The target was a plasmid stabilization protein from Helicobacter.

Target sequence: MVVCYSSEFIEQLANIVSFIAQDNQTRADEFSSTLKQKIETIAQMPYRFRQNPILQDKNIRDLIYKGYVVVFAISQDTITILGIFKHNIWKPESLDNKT

Starting nanobody, numbered sequentially: QVQLQESGGGLVQPGSSLRLSCAASGFLFEFFHMHWVRQAPGKGPEWVSIIDDSGKETNYATSVKGRFSISRDNPSKTLYLQMNSLRPEDSAVYYCARAYHSYPPLSPEDLEGLYRGQGTQVTVSS

This is the structural model for those sequences.
Amino acid sequence: MVVCYSSEFIEQLANIVSFIAQDNQTRADEFSSTLKQKIETIAQMPYRFRQNPILQDKNIRDLIYKGYVVVFAISQDTITILGIFKHNIWKPESLDNKT
Amino acid sequence: QVQLQESGGGLVQPGSSLRLSCAASGFLFEFFHMHWVRQAPGKGPEWVSIIDDSGKETNYATSVKGRFSISRDNPSKTLYLQMNSLRPEDSAVYYCARAYHSYPPLSPEDLEGLYRGQGTQVTVSS
């Protein structure tokens, strides 16, 4: 299984890292490197991650890290990292398709 | 802003070794495949090597296989190219380049889509 990072995830993570770097560059670097290490373990047992929101798609799973939710999709040969969001920011995405 | 700064080039004799470095900033270096590309005077760009985001997988142009070794250090955000057994035909400006995105597979991708630095001159004389 291969881990693929979406451009949306990369942009969202870059924003988080920049926010942390305003306070402490070392913590920003540690945040991204540790998160990457944890994400790379998903491929070993992707369905063990139970922090999925209650959606109608069991192939969409969550990894929780330092108050952030990393959402990923499982397919046959690929783990796709869809995005990263701050914990407790929940919106029903189906209600608003506008930018 | 994305910045790539190559260094380590120079004038050397055939059979010599050089190690090129590329310092990266302004992007999440550890999430991108990285390339080396070279361009000789009057010629188009030539792909040299690729390394994946984690540094585990590499590939090389046939012309440099067995002589060149690509590596990276993600904590220091630095890409390297060890060049051994240099030949006059290796003379070129060498560029490090960020892949279009962190997406597999490892291939000598479309060179037009790569963001690259300023380059470092390598000259292998006589």

Nothing here was measured experimentally; all structures and binding effects were predicted by computation.

The first candidate carried E30D/F31E/Y103K. In the binder's CDR1, E30 had hydrogen-bonded to target S32 and touched K36, while F31 had nestled among target Y5, F9, I10, L13 and K36. In CDR3, Y103 had rested on target C4. The candidate fell far below the starting design in silico, and no reliable binding pose emerged. A charge in F31's largely hydrophobic pocket was a plausible cause, although the swaps were not separated.

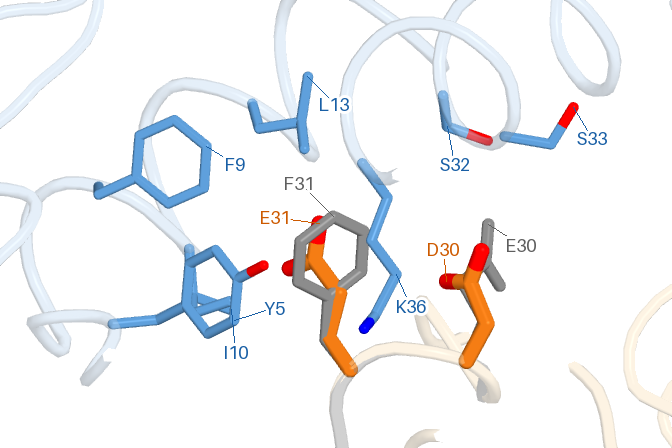
F31E/E30D overlaid on the earlier pose near target Y5, F9, I10, L13, S32 and K36, with old side chains gray, new ones orange and target residues blue. These views use one predicted model apiece and draw its polar contacts as dashes; the text goes by what most predictions agree on, which may be fewer bonds.

The starting design therefore remained the parent, meaning the best design so far, and received Y100K/S102A in CDR3. Y100 had made no lasting target contact, and S102 had only grazed target Y5. This candidate was expected to be a stronger binder and became the parent. A102 settled against target I10, while K100 stayed unengaged. Binder E30 also gained a hydrogen bond to the backbone of target S33, and binder K77 a salt bridge to target D29. A methyl group probably suited I10 better than a hydroxyl, though either swap could have contributed.

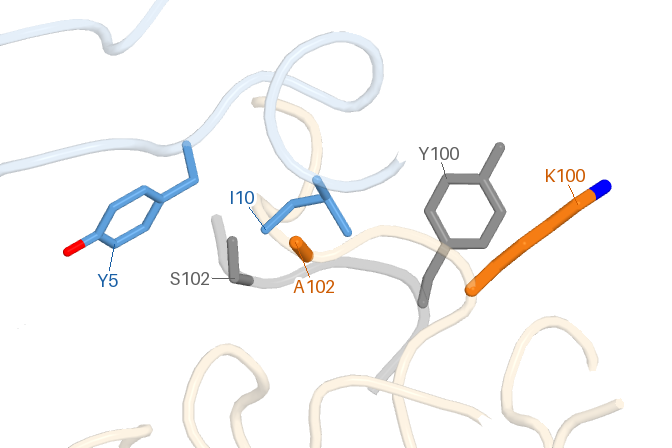
S102A/Y100K, shown with target Y5 and I10.

Next came L28Y/D53V. L28 in CDR1 had lain against target L13, A14 and V17; D53 in CDR2 had formed a salt bridge with target K36, near the like-charged E40. Predicted binding was far weaker, and the nanobody could not be placed with confidence. Tyrosine may have crowded the helix surface, valine could not pair with lysine, and either might have explained the loss.

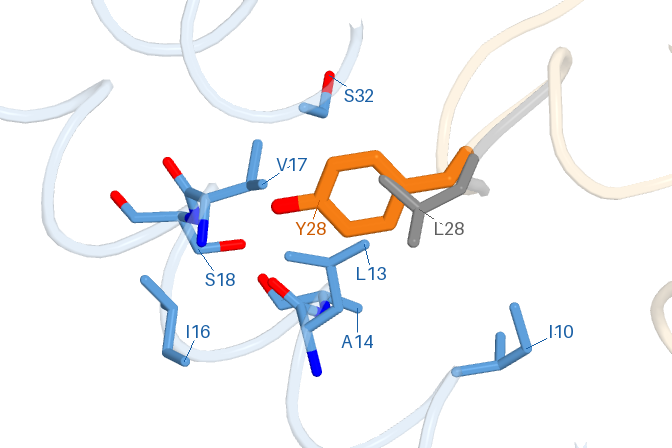
L28Y overlaid on the parent's pose, near target I10, L13, A14 and V17.

E30Y/A102M replaced the glutamate that had hydrogen-bonded to target S32 and S33 and the alanine that had touched target I10. It underperformed the parent by a wide margin in silico. Without a dependable pose, the cause could only be inferred: lost polar bonds, too much bulk at either site, or both.

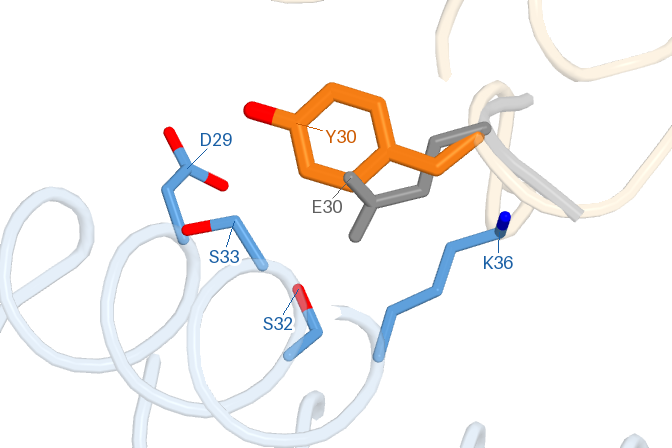
E30Y beside target D29, S32, S33 and K36.

In L28A/F32I, two CDR1 side chains shrank. L28 had covered target L13, A14 and V17, and F32 had leaned on target I10. A much weaker binder was predicted, with no convincing docked arrangement. Both replacements were still hydrophobic, which suggested that this patch also demanded sufficient reach and the proper shape.

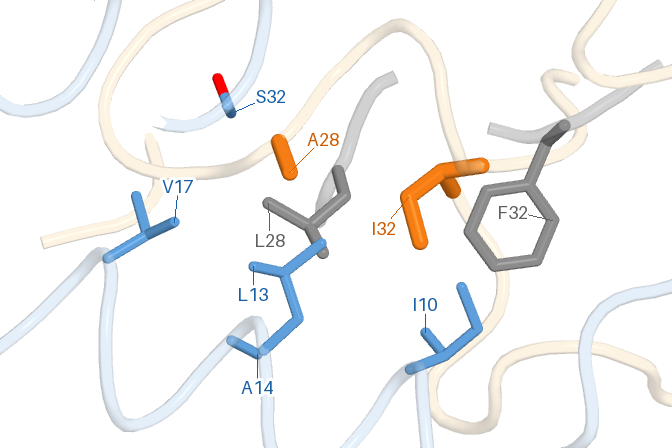
L28A/F32I with target I10, L13, A14 and V17.

The single swap F31W enlarged the ring seated among target Y5, F9, I10, L13 and K36. The candidate was expected to bind more weakly than the parent. Yet W31 kept those neighbors, reached target I39 and hydrogen-bonded to target S32, so the contacts did not explain the result. The larger ring perhaps fitted only with strain.

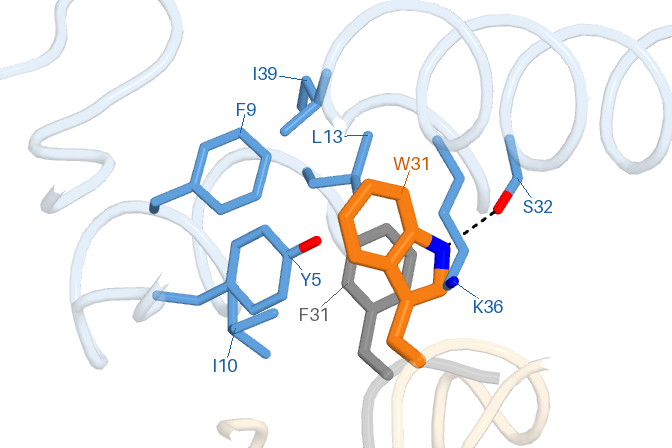
F31W among target Y5, F9, I10, L13, S32, K36 and I39.

F31N/A102G changed the same pocket residue together with the CDR3 alanine on target I10. In silico, it greatly underperformed the parent and yielded no trustworthy pose. A small polar amide was probably a poor substitute for the phenyl ring, and glycine removed further nonpolar surface, but their shares of the loss were unknown.

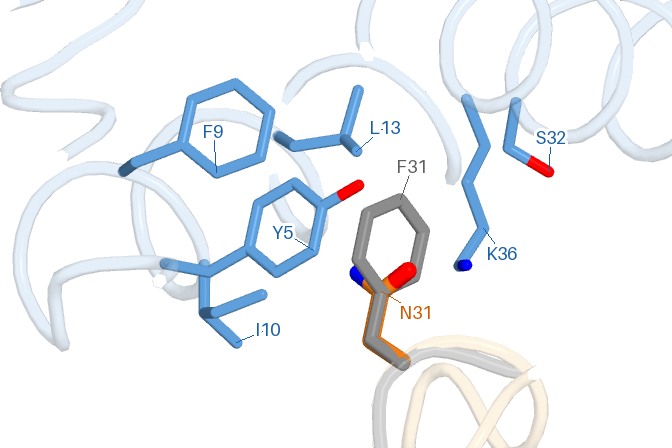
F31N overlaid on the parent's pose, with target Y5, F9, I10, L13 and K36.

F32R put a long, charged side chain where a CDR1 ring had met target I10. Computed binding weakened. R32 only brushed I10, and a new contact between binder Y103 and target Y5 did not make up the difference. The isoleucine apparently preferred a hydrophobic partner.

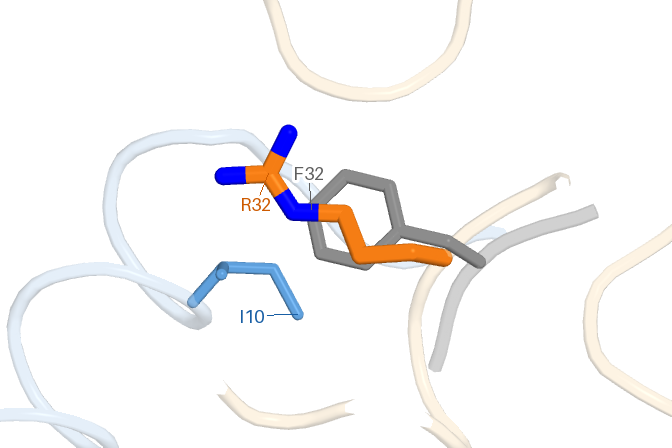
F32R next to target I10.

S54N/P104G/D110S altered one CDR2 residue and two in CDR3, none of which had consistently touched the target. The candidate outperformed the parent in silico, and all three swaps were carried forward. N54 now hydrogen-bonded to target K36 and E40, one helical turn apart, while G104 and S110 made no persistent contact. An amide can accept a hydrogen bond from lysine and donate one to glutamate, which offered a plausible explanation, although S54N was never tested alone.

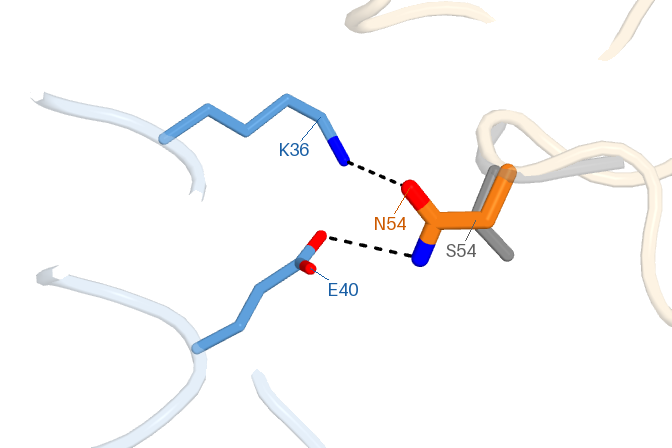
S54N with target K36 and E40.

On this new parent, F31H placed an imidazole where phenylalanine had contacted target Y5, F9, I10, L13 and K36. The result was expected to be a far weaker binder, and its pose was uncertain. Histidine is smaller and more polar than phenylalanine. Taken with F31W, this suggested that the pocket selected for size and hydrophobicity, and that aromatic character alone was insufficient.

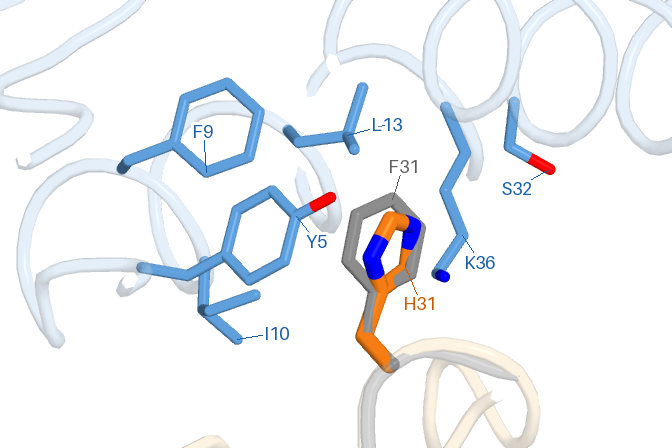
F31H overlaid on the parent's pose, among target Y5, F9, I10, L13 and K36.

E30D/N54G/Y103V involved all three loops. E30 had hydrogen-bonded to target S32 and S33, N54 had bridged target K36 and E40, and Y103 had rested on target C4. This candidate underperformed in silico. D30 merely skimmed target K36, G54 lost contact, and V103 lightly touched target V3 and Y5. The hydrogen bonds missing at both shortened polar positions probably contributed.

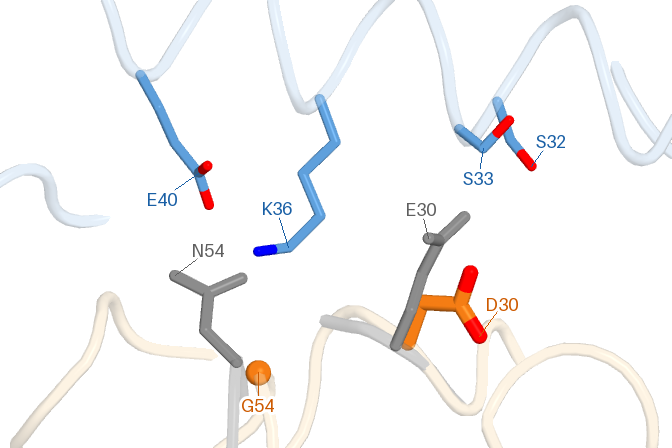
E30D/N54G alongside target S32, S33, K36 and E40.

L28M/D53Y exchanged the leucine on target L13, A14 and V17 and the aspartate paired with target K36. Predicted binding dropped steeply, leaving no credible pose. Since methionine roughly preserved leucine's size and character, suspicion fell more on replacing the salt bridge with a bulky ring, though neither swap was isolated.

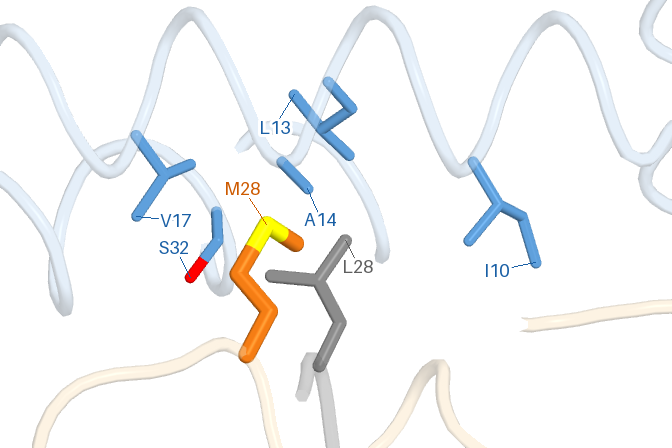
L28M near target I10, L13, A14 and V17.

D53E kept the charge but lengthened the side chain that had paired with target K36 near E40. It was expected to be a much weaker binder than the parent. E53 lost the salt bridge and scarcely reached K36, and binder E30 lost its hydrogen bond and packing with target S33. The extra methylene seemingly misplaced the carboxylate, implying that geometry mattered as well as charge.

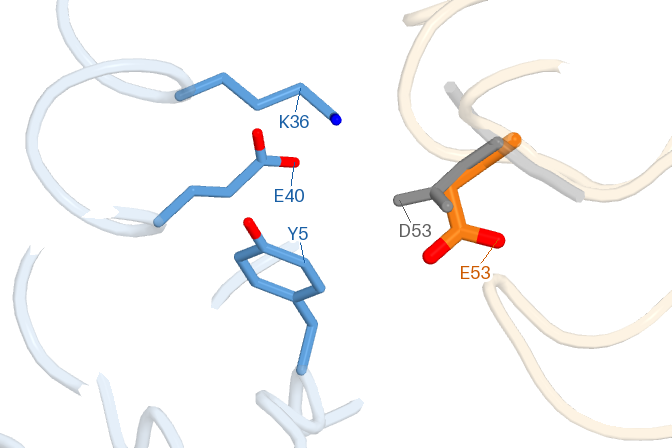
D53E with target Y5, K36 and E40.

E57R reversed the charge of a CDR2 residue that had no regular target partner. The candidate was about level with the parent in silico, and the swap was not kept. R57 found no partner either, so the position was probably too far from the interface to matter much.

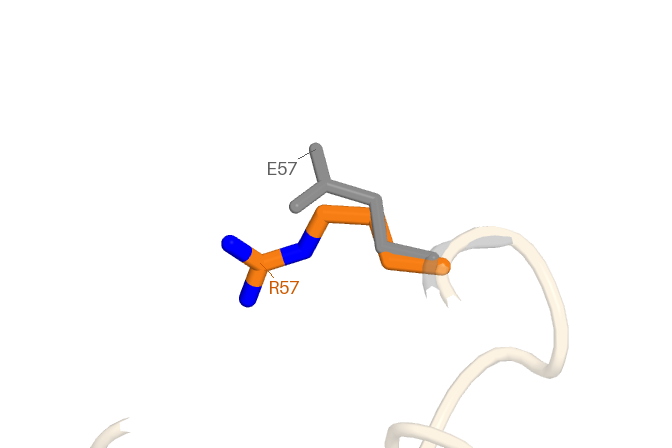
E57R, with no target residue near enough to draw.

H101Y/Y103P changed CDR3, where H101 had made no stable target contact and Y103 had lain on target C4. Expected binding was essentially unchanged, and the parent was retained. Y101 stayed unengaged and P103 grazed target V3, C4 and Y5. Binder A102 gained packing and a backbone-to-backbone hydrogen bond with target Y5, and binder L28 reached target I10. However, binder E30 lost its hydrogen bond to target S33 and its packing against S33 and K36. The gains and losses may have cancelled.

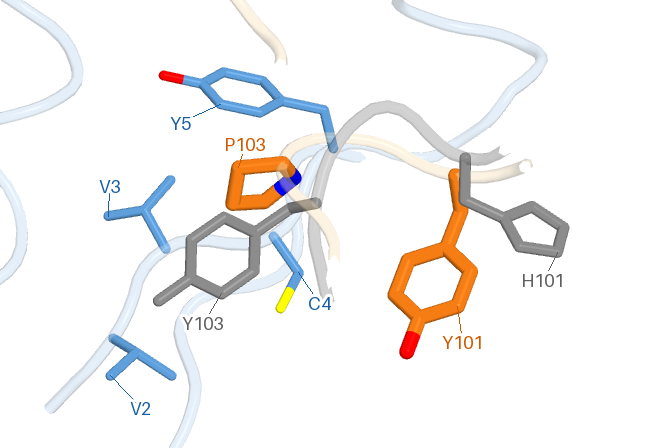
Y103P/H101Y beside target V2, V3, C4 and Y5.

Y103G removed the side chain that had rested on target C4. This candidate far outperformed the parent in silico and replaced it. G103 itself only brushed target V3 and Y5, but binder A102 now lay against Y5 and formed a backbone-to-backbone hydrogen bond with it. Binder L28 traded target V17 for I10. Glycine probably let CDR3 settle along the target strand. Proline had allowed the same A102 bond, but that candidate gave up E30 contacts, while the valine and lysine versions were confounded by swaps at other interface positions.

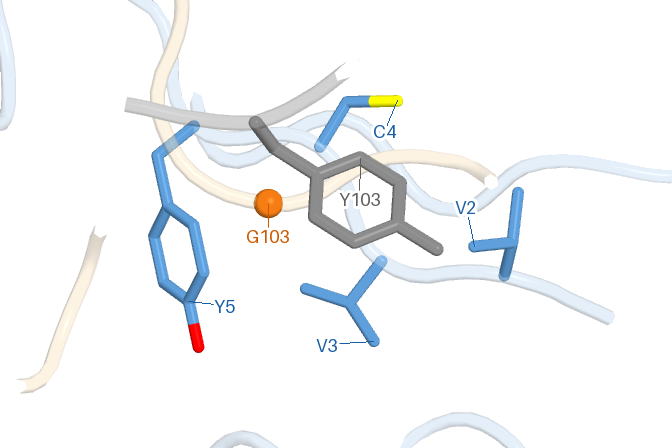
Y103G beside target V2, V3, C4 and Y5.

That candidate was the best overall. It carried S54N/Y100K/S102A/Y103G/P104G/D110S and was expected to be a far stronger binder than the starting nanobody. In its confidently modelled interface, binder G104 also shared a backbone hydrogen bond with target V3, and binder P105 rested on target V2.

Final sequence: QVQLQESGGGLVQPGSSLRLSCAASGFLFEFFHMHWVRQAPGKGPEWVSIIDDNGKETNYATSVKGRFSISRDNPSKTLYLQMNSLRPEDSAVYYCARAKHAGGPLSPESLEGLYRGQGTQVTVSS

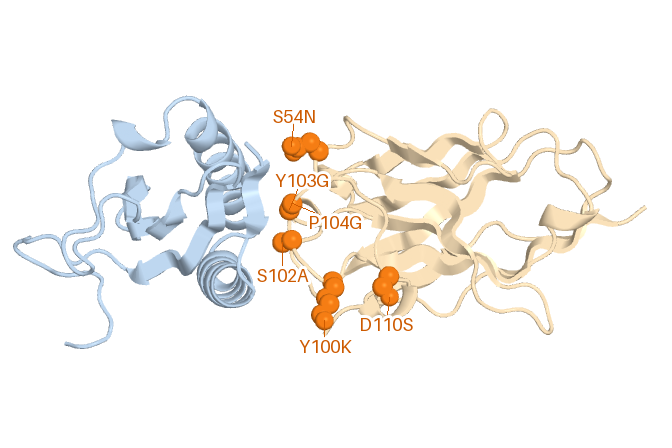
The whole final complex, with the target pale blue, the binder pale orange and side chains that differ from the start as orange spheres.

Overall, the predictions favored a binder with three features. The first was closely fitted hydrophobic packing around target I10, L13 and A14, supplied by binder L28, F31 and F32, with phenylalanine preferred over every alternative tried at 31. The second was polar side chains of suitable length along the target's helical stretch from S32 to E40: binder E30 for S32, D53 for K36, and N54 for both K36 and E40. The third was small CDR3 residues, especially glycine at 103 in the company of A102 and G104, leaving the binder's backbone free to pair with the target strand at V3 and Y5. The predictions disfavored polar, charged or larger residues at binder position 31, arginine at 32 and even a slightly longer acid at 53. Every candidate that changed binder L28 or E30 also lost ground, though always alongside other swaps.